The target was an OmpH family outer membrane protein from Bacteroidales.

Target sequence: MNKLAISASSLLLSLMALSTTSCNGTSSTEAAADANTPTAAADSDSSPSINIRYIDSDSLMTHYNLAKDFQEASMRAVSKIEGARQSKTTEIQKFAAAIEQKGRSNGYLTEASYNADMQKLQKMQSDAENYLANLSRNTENELAQQQLQLNDSIENYIKIYNASKGYDAILFKAAGVYFNPALDITSEIIEGLNARYNKVGDAK

Starting minibinder sequence: GDDADEFAEEFPEKFEELNAIFYHLFRSASSHGSPENVRLFLRLFEILFKAYLRLIIQFIQPRFRRFFRRIRRRRRRR

Folding the sequences together gives this model.
């Protein structure tokens, strides 16, 4: 069971190409100082530094509503395939049992009559195989399109997000062994992605 | 006769075993709905379903060939 589990982060890592934008970013620091007003840039260091941030693709796939909707669609497709398999095997088993019962009761008067029923059984099996293969092919095509849409939506938002932040690189967590947790922008990216996705959903 | 007993005894058990495998495969894909898990489900499902269909034919055809062979022997022995 667990051997078949493959993280969605593996797909994103192999397909994501992120551009870095060299911009002076504006940082916001939350402080519990008087007036409860965040002091932006008041504590900014004027020294040059390389600004790197990271996102956790596993968390992103878990909490991005587009990814969750795609997961739900894929699970419905898998359920449809299994339901069709159950229906087709019941139909085939019932007809195979009828052929067997008719043979036991000497109900086949000719070999041609038996061969006709066997040809029908083989056609039922071929039709079932083709039907399920088509469902499987449709599901694979949907997964490929979902992957393209996910990658595009994330890349497009990262470009917009970073235009105002100016980070030199935004990496997936799996690109390294360790990142300081202060560099984690995963929650902020998820929030922005979901805000964009919810606006499209409201328009429909 | 004996051919029918062999079929009735062995064939339903094979179907039950294969149905249980399909159910476990489906449950695994449903509980880990990642794209890679769904793709693995689709591939294993196709392989197992083809094997299942071949099993049905393999059990049915030889039994009914033996049946018609017995019918031909009876005609010769009249």
């Amino acid at each position: 069971m667990n051997k078949l589990a493959i993280s969605a982060s593996s797909l994103l890592l192999s397909l994501m190409a992120l551009s870095t934008t060299s911009c002076n970013g504006t940082s916001s620091t939350e402080a519990a100082a008087d007036a409860n007003t965040p002091t932006a840039a008041a504590d900014s260091d004027s020294s040059p530094s390389i600004n790197i941030r990271y996102i956790d693709s596993d968390s992103l796939m878990t909490h991005y509503n587009l990814a969750k909707d795609f997961q739900e669609a894929s699970m419905r497709a898998v359920s449809k395939i299994e339901g069709a398999r159950q229906s087709k095997t019941t139909e085939i088993q019932k007809f195979a049992a009828a052929i067997e019962q008719k043979g036991r009761s000497n109900g086949y008067l000719t070999e041609a009559s038996y061969n006709a029923d066997m040809q029908k059984l083989q056609k039922m099996q071929s039709d079932a195989e083709n039907y399920l293969a088509n469902l499987s092919r449709n599901t694979e095509n949907e997964l490929a399109q979902q992957q393209l849409q996910l990658n595009d939506s994330i890349e497009n938002y990262i470009k917009i997000y970073n235009a105002s932040k100016g980070y030199d690189a935004i990496l997936f967590k799996a690109a390294g062994v360790y990142f300081n947790p202060a560099l984690d922008i995963t929650s902020e990216i998820i929030e922005g992605l979901n805000a964009r996705y919810n606006k499209v959903g409201d328009a429909k | 006769g004996d051919d029918a007993d062999e079929f009735a005894e062995e064939f339903p058990e094979k179907f039950e075993e294969l149905n249980a495998i399909f159910y476990h495969l489906f449950r695994s894909a449903s509980s880990h709905g990642s794209p890679e898990n769904v793709r693995l489900f689709l591939r294993l499902f196709e392989i197992l379903f083809k094997a299942y269909l071949r099993l049905i034919i393999q059990f049915i055809q030889p039994r009914f060939r033996r049946f018609f062979r017995r019918i031909r022997r009876r005609r010769r022995r009249r």

All structures and effects on binding described here were computed, not measured.

The first step changed binder Phe26 to Pro, Glu36 to Gly and Phe68 to Arg, and was predicted to weaken binding. Phe26 had lain against target Val78, Ser79 and Glu82, but proline reached only Val78. In the second helix, Phe68 had covered target Thr110, Glu111 and Tyr114, of which arginine kept only Tyr114. Position 36 made no lasting contact in either form. Proline and glycine both tend to destabilize helices, which may have contributed to an accompanying shift in pose. The starting design remained the parent.

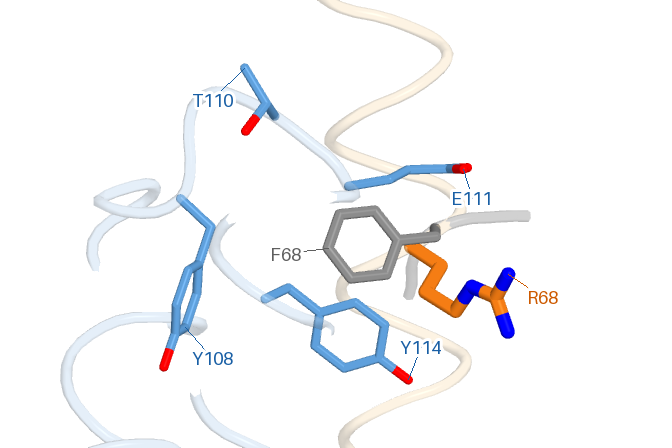
Phe68 to Arg near target Thr110, Glu111 and Tyr114, with the old side chain gray, the new one orange and target residues blue. These views use one predicted model apiece and draw its polar contacts as dashes; the text goes by what most predictions agree on, which may be fewer bonds.

Glu36 to Ile with Arg39 to Thr was inferior by the score. Position 36 again had no steady partner. Arg39 had formed a salt bridge with target Glu140 and packed against Leu143, whereas the short, uncharged threonine only grazed Leu143. The loss of reach and charge was the likeliest cause.

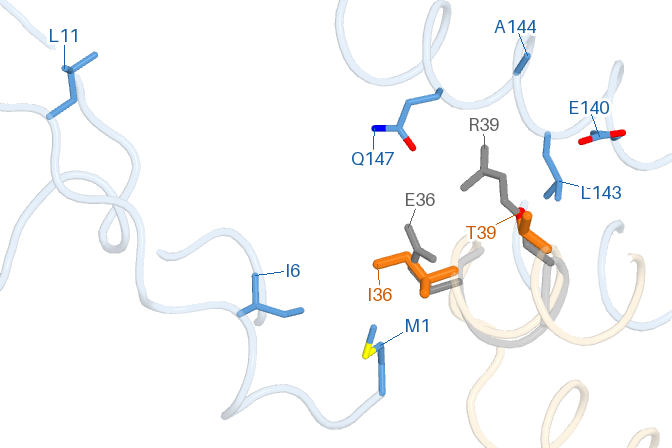
Arg39 to Thr and Glu36 to Ile, with target residues including Glu140 and Leu143.

Phe41 to Gln together with Ile57 to Ala was predicted to diminish binding sharply. In the parent, Phe41 rested on target Val78 and Ile81, and Ile57 on target Leu121 and Gln125. The variant could not be placed reliably, so its contacts were unknown, but removing nonpolar surface at two distant points plausibly undermined the fit.

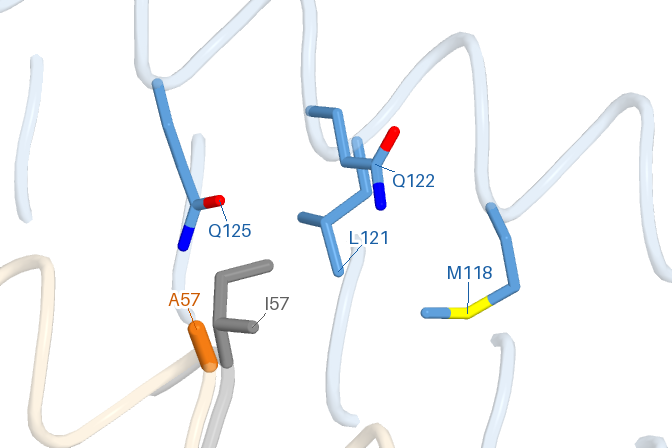
Ile57 to Ala beside target Leu121 and Gln125.

The next step, Phe22 to Val and Tyr52 to Phe, was predicted to be deleterious. Valine still touched target Arg85, as Phe22 had. Phe52 packed against target Thr89 and Gln93 but lacked the hydroxyl for Tyr52's hydrogen bond to Gln93. That bond may have mattered, although valine's poor helix propensity offered another explanation.

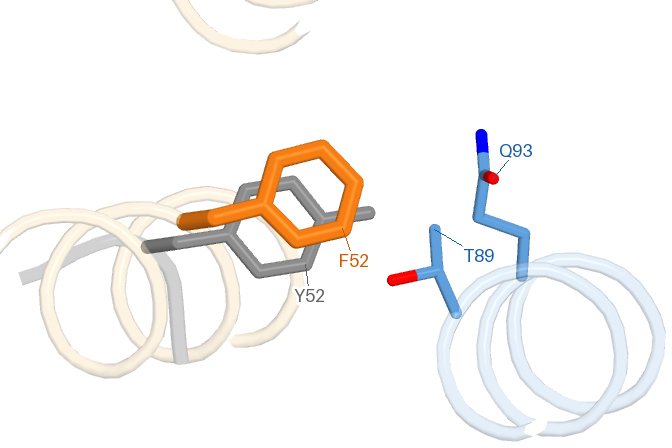
Tyr52 to Phe beside target Thr89 and Gln93.

Combining Leu42 to Phe, Leu53 to Thr and Phe68 to His gave a design far inferior by the score. No trustworthy pose emerged. Leu42 had fitted against target Ser136, Thr139 and Glu140, where a ring may have been too bulky. Threonine and histidine also put smaller, more polar groups where Leu53 had met target Gln125 and Phe68 had met target Tyr114.

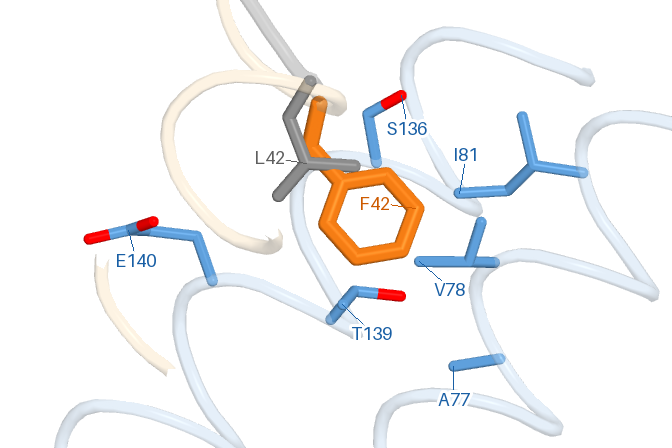
Leu42 to Phe near target Ser136, Thr139 and Glu140, with the variant laid onto the parent's pose.

Ile56 to Leu, Ile60 to Val and Phe67 to Tyr were together predicted to strengthen binding. Phe67 had touched target Gly103 and Asn106. Tyrosine packed along target Glu100, Gly103 and Arg104 and hydrogen-bonded to Glu100, a good match of hydroxyl donor to carboxylate acceptor. Leu56 settled on target Ile92, which isoleucine had only brushed, while Val60 gave up the earlier packing on target Ala96 and Met118. The pose shifted, bringing binder Phe7 onto target Ala97 and binder Phe64 onto Ala96. No edit could be credited alone, and all three passed into the new parent.

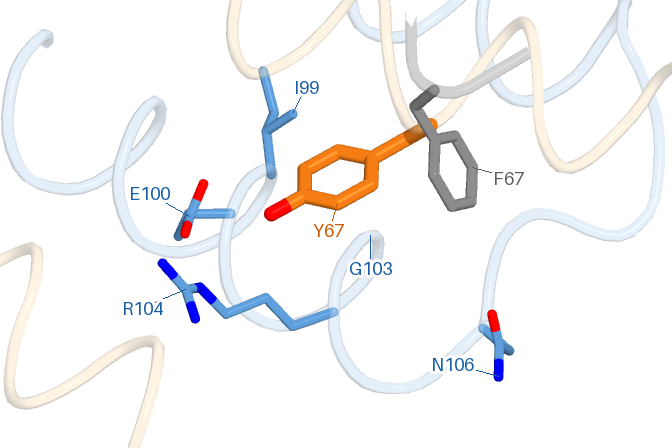
Phe67 to Tyr among target Glu100, Gly103, Arg104 and Asn106.

In the first helix, Phe7 to Glu, Pro12 to Ala and Phe22 to Gln were predicted to be neutral as a set. Glu7 abandoned the ring's contacts with target Ala96, Ala97 and Glu100, and Ala12 lost a marginal touch on target Gln93. Gln22 stayed against target Arg85 and added a hydrogen bond to Glu82, possibly compensating in the altered pose. The parent was kept.

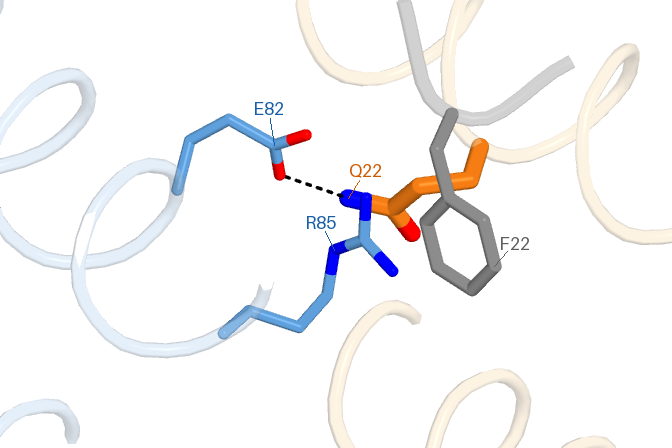
Phe22 to Gln beside target Glu82 and Arg85.

Tyr67 to Trp, Phe68 to Leu and Arg75 to Ile were predicted to be harmful. Tryptophan still lay on target Gly103 and Arg104 but lost the hydrogen bond to Glu100, and binder Arg70 lost its bonds to the target's Gly103 backbone and Asn106. Leu68 preserved the packing on target Glu111 and Tyr114, while Ile75 could not replace arginine's salt bridge to Glu111. The cost therefore seemed to lie mainly in polar contacts.

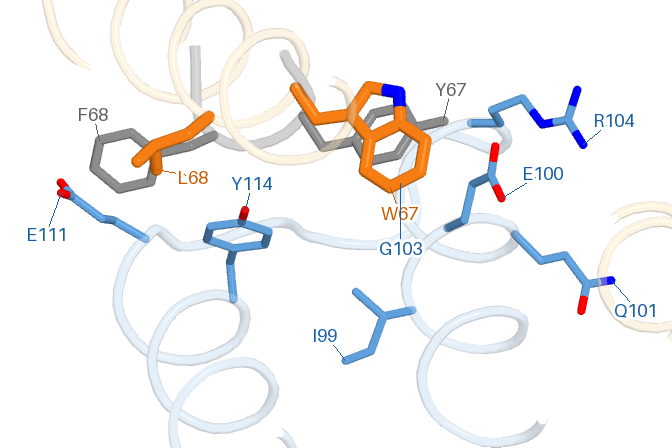
Tyr67 to Trp and Phe68 to Leu near target Glu100, Gly103, Arg104, Glu111 and Tyr114.

A step comprising Gly1 to Asn, Phe22 to Asp and Phe41 to Leu was predicted to weaken binding greatly. Asp22 traded packing on target Arg85 for a salt bridge with it, but Leu41 fell away from target Val78 and Ile81, and the pose moved. Position 1 had only skimmed target Gln101. The new charge pair did not rescue the design, perhaps because aspartate is costly to desolvate and poorly suited to a helix.

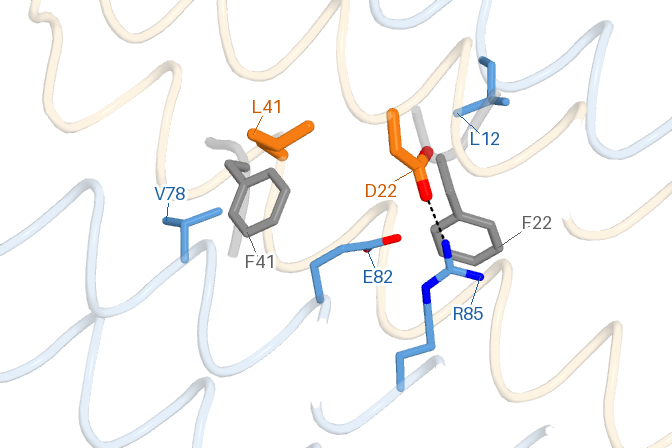
Phe22 to Asp and Phe41 to Leu near target Val78, Glu82 and Arg85, with the parent laid onto the new pose.

Phe41 to Ile, Phe45 to Leu and Phe64 to Leu yielded a design inferior by the score. Ile41 lost target Val78 and Ile81, and Leu45 only skimmed target Ile81, Arg85 and Leu132, where the ring had packed. Leu64 retained target Ile99, Tyr114 and Met118 but lost Ala96, Glu100 and a backbone hydrogen bond to Tyr114. The smaller side chains apparently could not span the same surfaces.

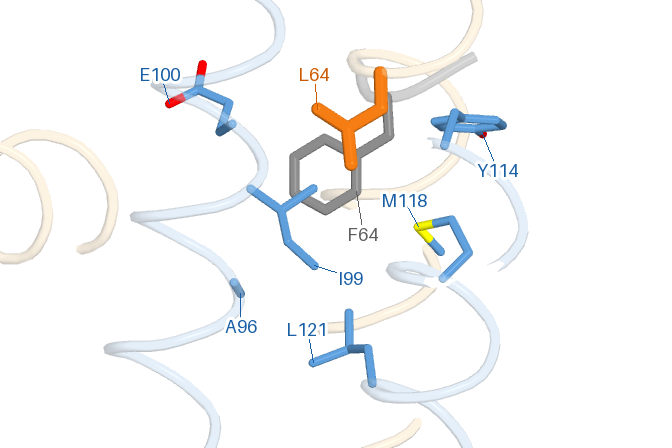
Phe64 to Leu among target Ala96, Ile99, Glu100, Tyr114 and Met118.

Ala4 to Tyr, Phe11 to Tyr and the reversion of Tyr67 to Phe were predicted to diminish binding. Position 4 moved from target Gln101 to Gln93, which position 11 no longer touched. Without its hydroxyl, residue 67 lost target Glu100 and Arg104 and merely brushed Gly103. Like the tryptophan variant, this suggested a preference for tyrosine, though neither isolated it.

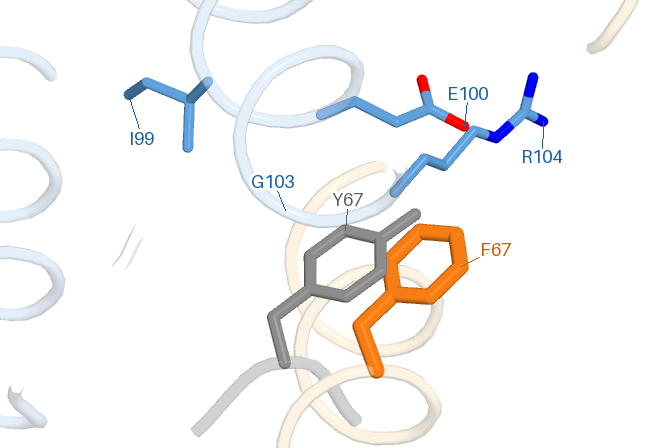
Tyr67 to Phe near target Glu100, Gly103 and Arg104.

Asp3 to Val, Phe49 to Tyr and Lys50 to His were predicted to be strongly deleterious. Valine removed a salt bridge with target Arg104. Tyr49 gained a hydrogen bond to target Thr89 but left Ala128, and His50 hydrogen-bonded to target Glu129, against which lysine had packed. The pose shifted, and binder Tyr67 lost its bond to target Glu100. The new local bonds seemingly came at the expense of the wider fit.

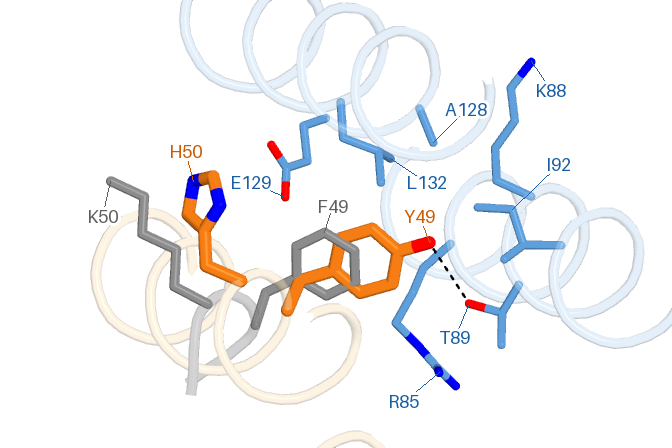
Phe49 to Tyr and Lys50 to His near target Thr89, Ala128 and Glu129, with the parent laid onto the new pose.

Pro12 to Asp with Phe49 to Val was predicted to be harmless, but brought no gain and was not retained. Position 12 remained barely in contact with target Gln93. Valine lost target Ala128 yet still met Arg85 and Leu132, while binder Leu53 took over Ala128 and binder Glu46 formed a salt bridge with target Arg137. A ring thus seemed dispensable at position 49.

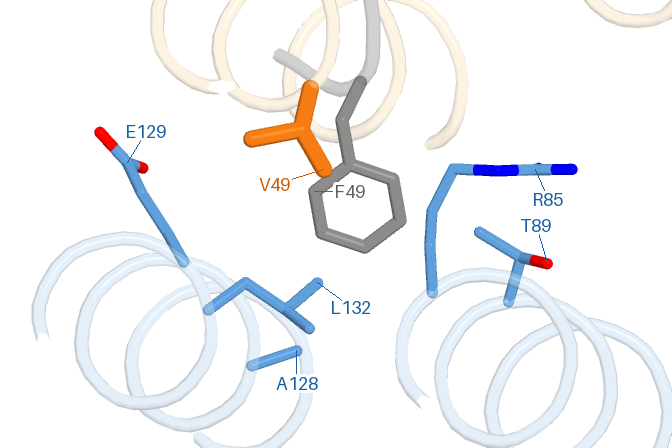
Phe49 to Val near target Arg85, Ala128 and Leu132.

The pairing of Phe11 to Val and Phe22 to Leu was predicted to weaken binding. Leu22 maintained the contact with target Arg85, but Val11 no longer reached target Gln93. In the shifted pose, binder Phe64 also lost target Ala96 and Met118, so the damage may have been partly indirect.

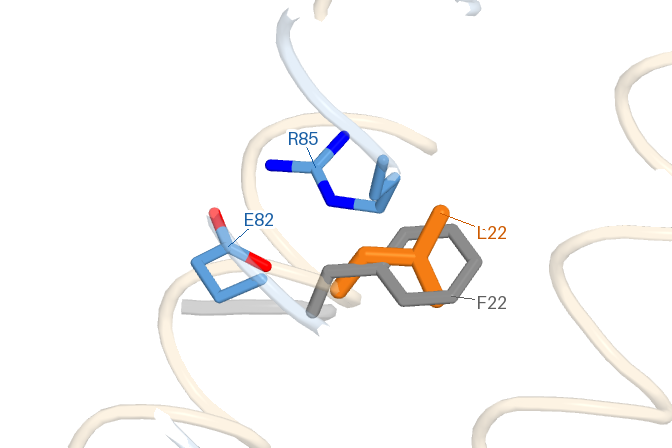
Phe22 to Leu beside target Glu82 and Arg85.

Asp3 to Glu and Ile57 to Val, both conservative edits, proved inferior by the score. Val57 still touched target Leu121, but Glu3 did not reproduce aspartate's salt bridge with target Arg104. The pose moved, and binder Arg70 lost its hydrogen bonds to target Gly103 and Asn106. Side-chain length may have mattered as much as charge at position 3.

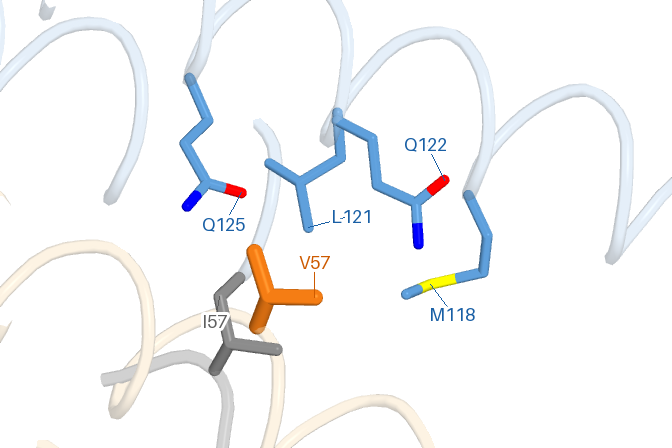
Ile57 to Val near target Leu121 and Gln125.

Phe22 to Met, Phe26 to Met and Phe41 to Leu were predicted to leave binding essentially unchanged, and the parent stayed. The flexible methionines preserved most of the rings' packing, Met22 on target Arg85 and Met26 on target Val78 and Glu82. Leu41 again lost its contacts, while binder Ala29 moved onto target Val78. Leu41 was therefore tolerable in this setting, which pointed toward Asp22, or the combination, in its earlier appearance.

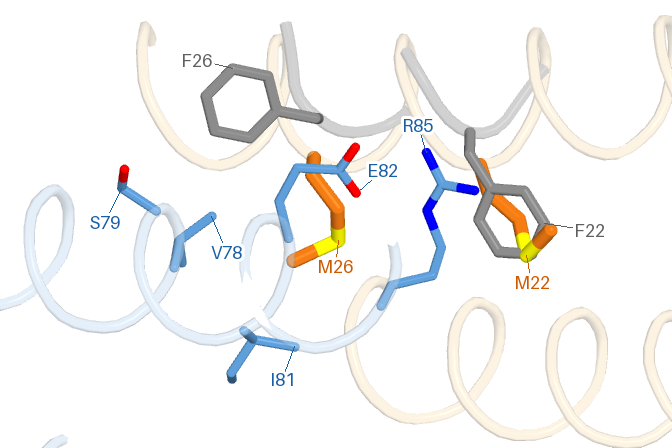
Phe26 to Met and Phe22 to Met near target Val78, Glu82 and Arg85.

Phe7 to Met, Arg54 to Lys and Arg74 to Lys were predicted to be harmful. Met7 lost the ring's contacts with target Ala96, Ala97 and Glu100, and position 54 stayed marginal beside target Gln125. Lys74 dropped arginine's hydrogen bond to the backbone of target Tyr108, and binder Tyr67 lost its bond to target Glu100. Since Phe7 had been replaced earlier without net cost, these lost bonds were the more likely cause.

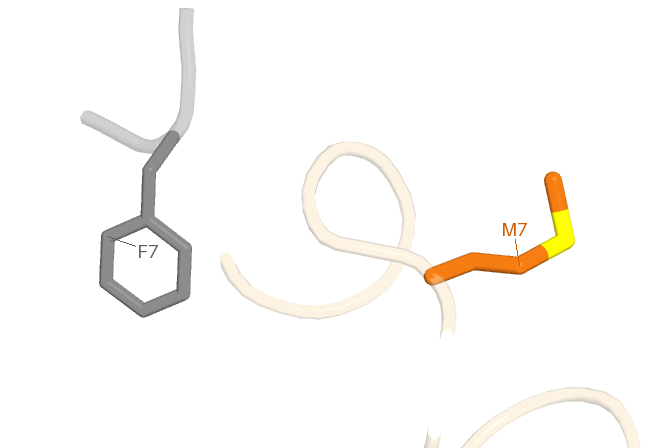
Phe7 to Met, with the parent laid onto the new pose and no target residue near enough to be drawn.

Ser30 to Lys with Gln61 to Lys was predicted to boost binding. Serine had scarcely reached target Met75 and Val78, whereas lysine laid its aliphatic stem on both and hydrogen-bonded to target Ser79. Position 61 had no steady contact before or after, so Lys30 was the probable contributor, although it was not tested alone. Both edits were kept.

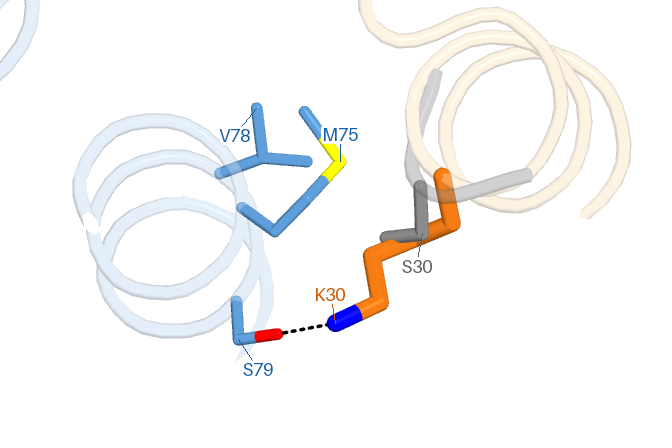
Ser30 to Lys beside target Met75, Val78 and Ser79.

This design was the best overall, far superior to the start by the score and with a confidently predicted interface. It carried Ser30 to Lys, Ile56 to Leu, Ile60 to Val, Gln61 to Lys and Phe67 to Tyr.

Final sequence: GDDADEFAEEFPEKFEELNAIFYHLFRSAKSHGSPENVRLFLRLFEILFKAYLRLLIQFVKPRFRRYFRRIRRRRRRR

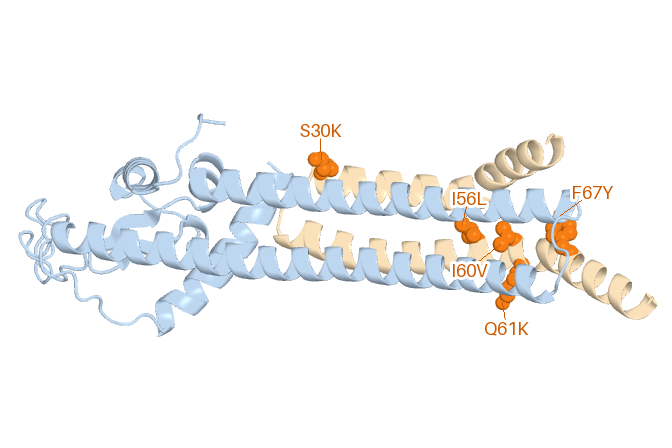
The final complex, with the target pale blue, the binder pale orange and side chains that differ from the start as orange spheres.

The predictions favored a long nonpolar face on the binder's second helix. Leu42, Phe45, Leu53, Leu56 and Ile57 followed the target's helices from Ile81 and Thr139 to Ile92 and Leu121, and Phe64 and Phe68 covered the region around target Ile99 and Tyr114. Among polar contacts, they favored tyrosine at binder positions 52 and 67, facing target Gln93 and Glu100, arginines at 70 and 74 to reach the target's Gly103 to Tyr108 segment, and a long side chain with a polar tip at 30. Designs also fared better with Asp3, Phe11 and Arg39 left in place, although the salt bridges of Asp3 and Arg39 were absent from the final model.

Binder positions 22, 26, 41 and 49 were more forgiving, accepting Gln or Met, Met, Leu and Val, respectively. The predictions argued against shrinking several packing residues at once, placing proline or aspartate against the target's Val78 to Arg85 stretch, enlarging residues 42 or 49, and gaining a polar bond at the cost of the overall pose. Because every step combined edits, each single-position preference remained an inference.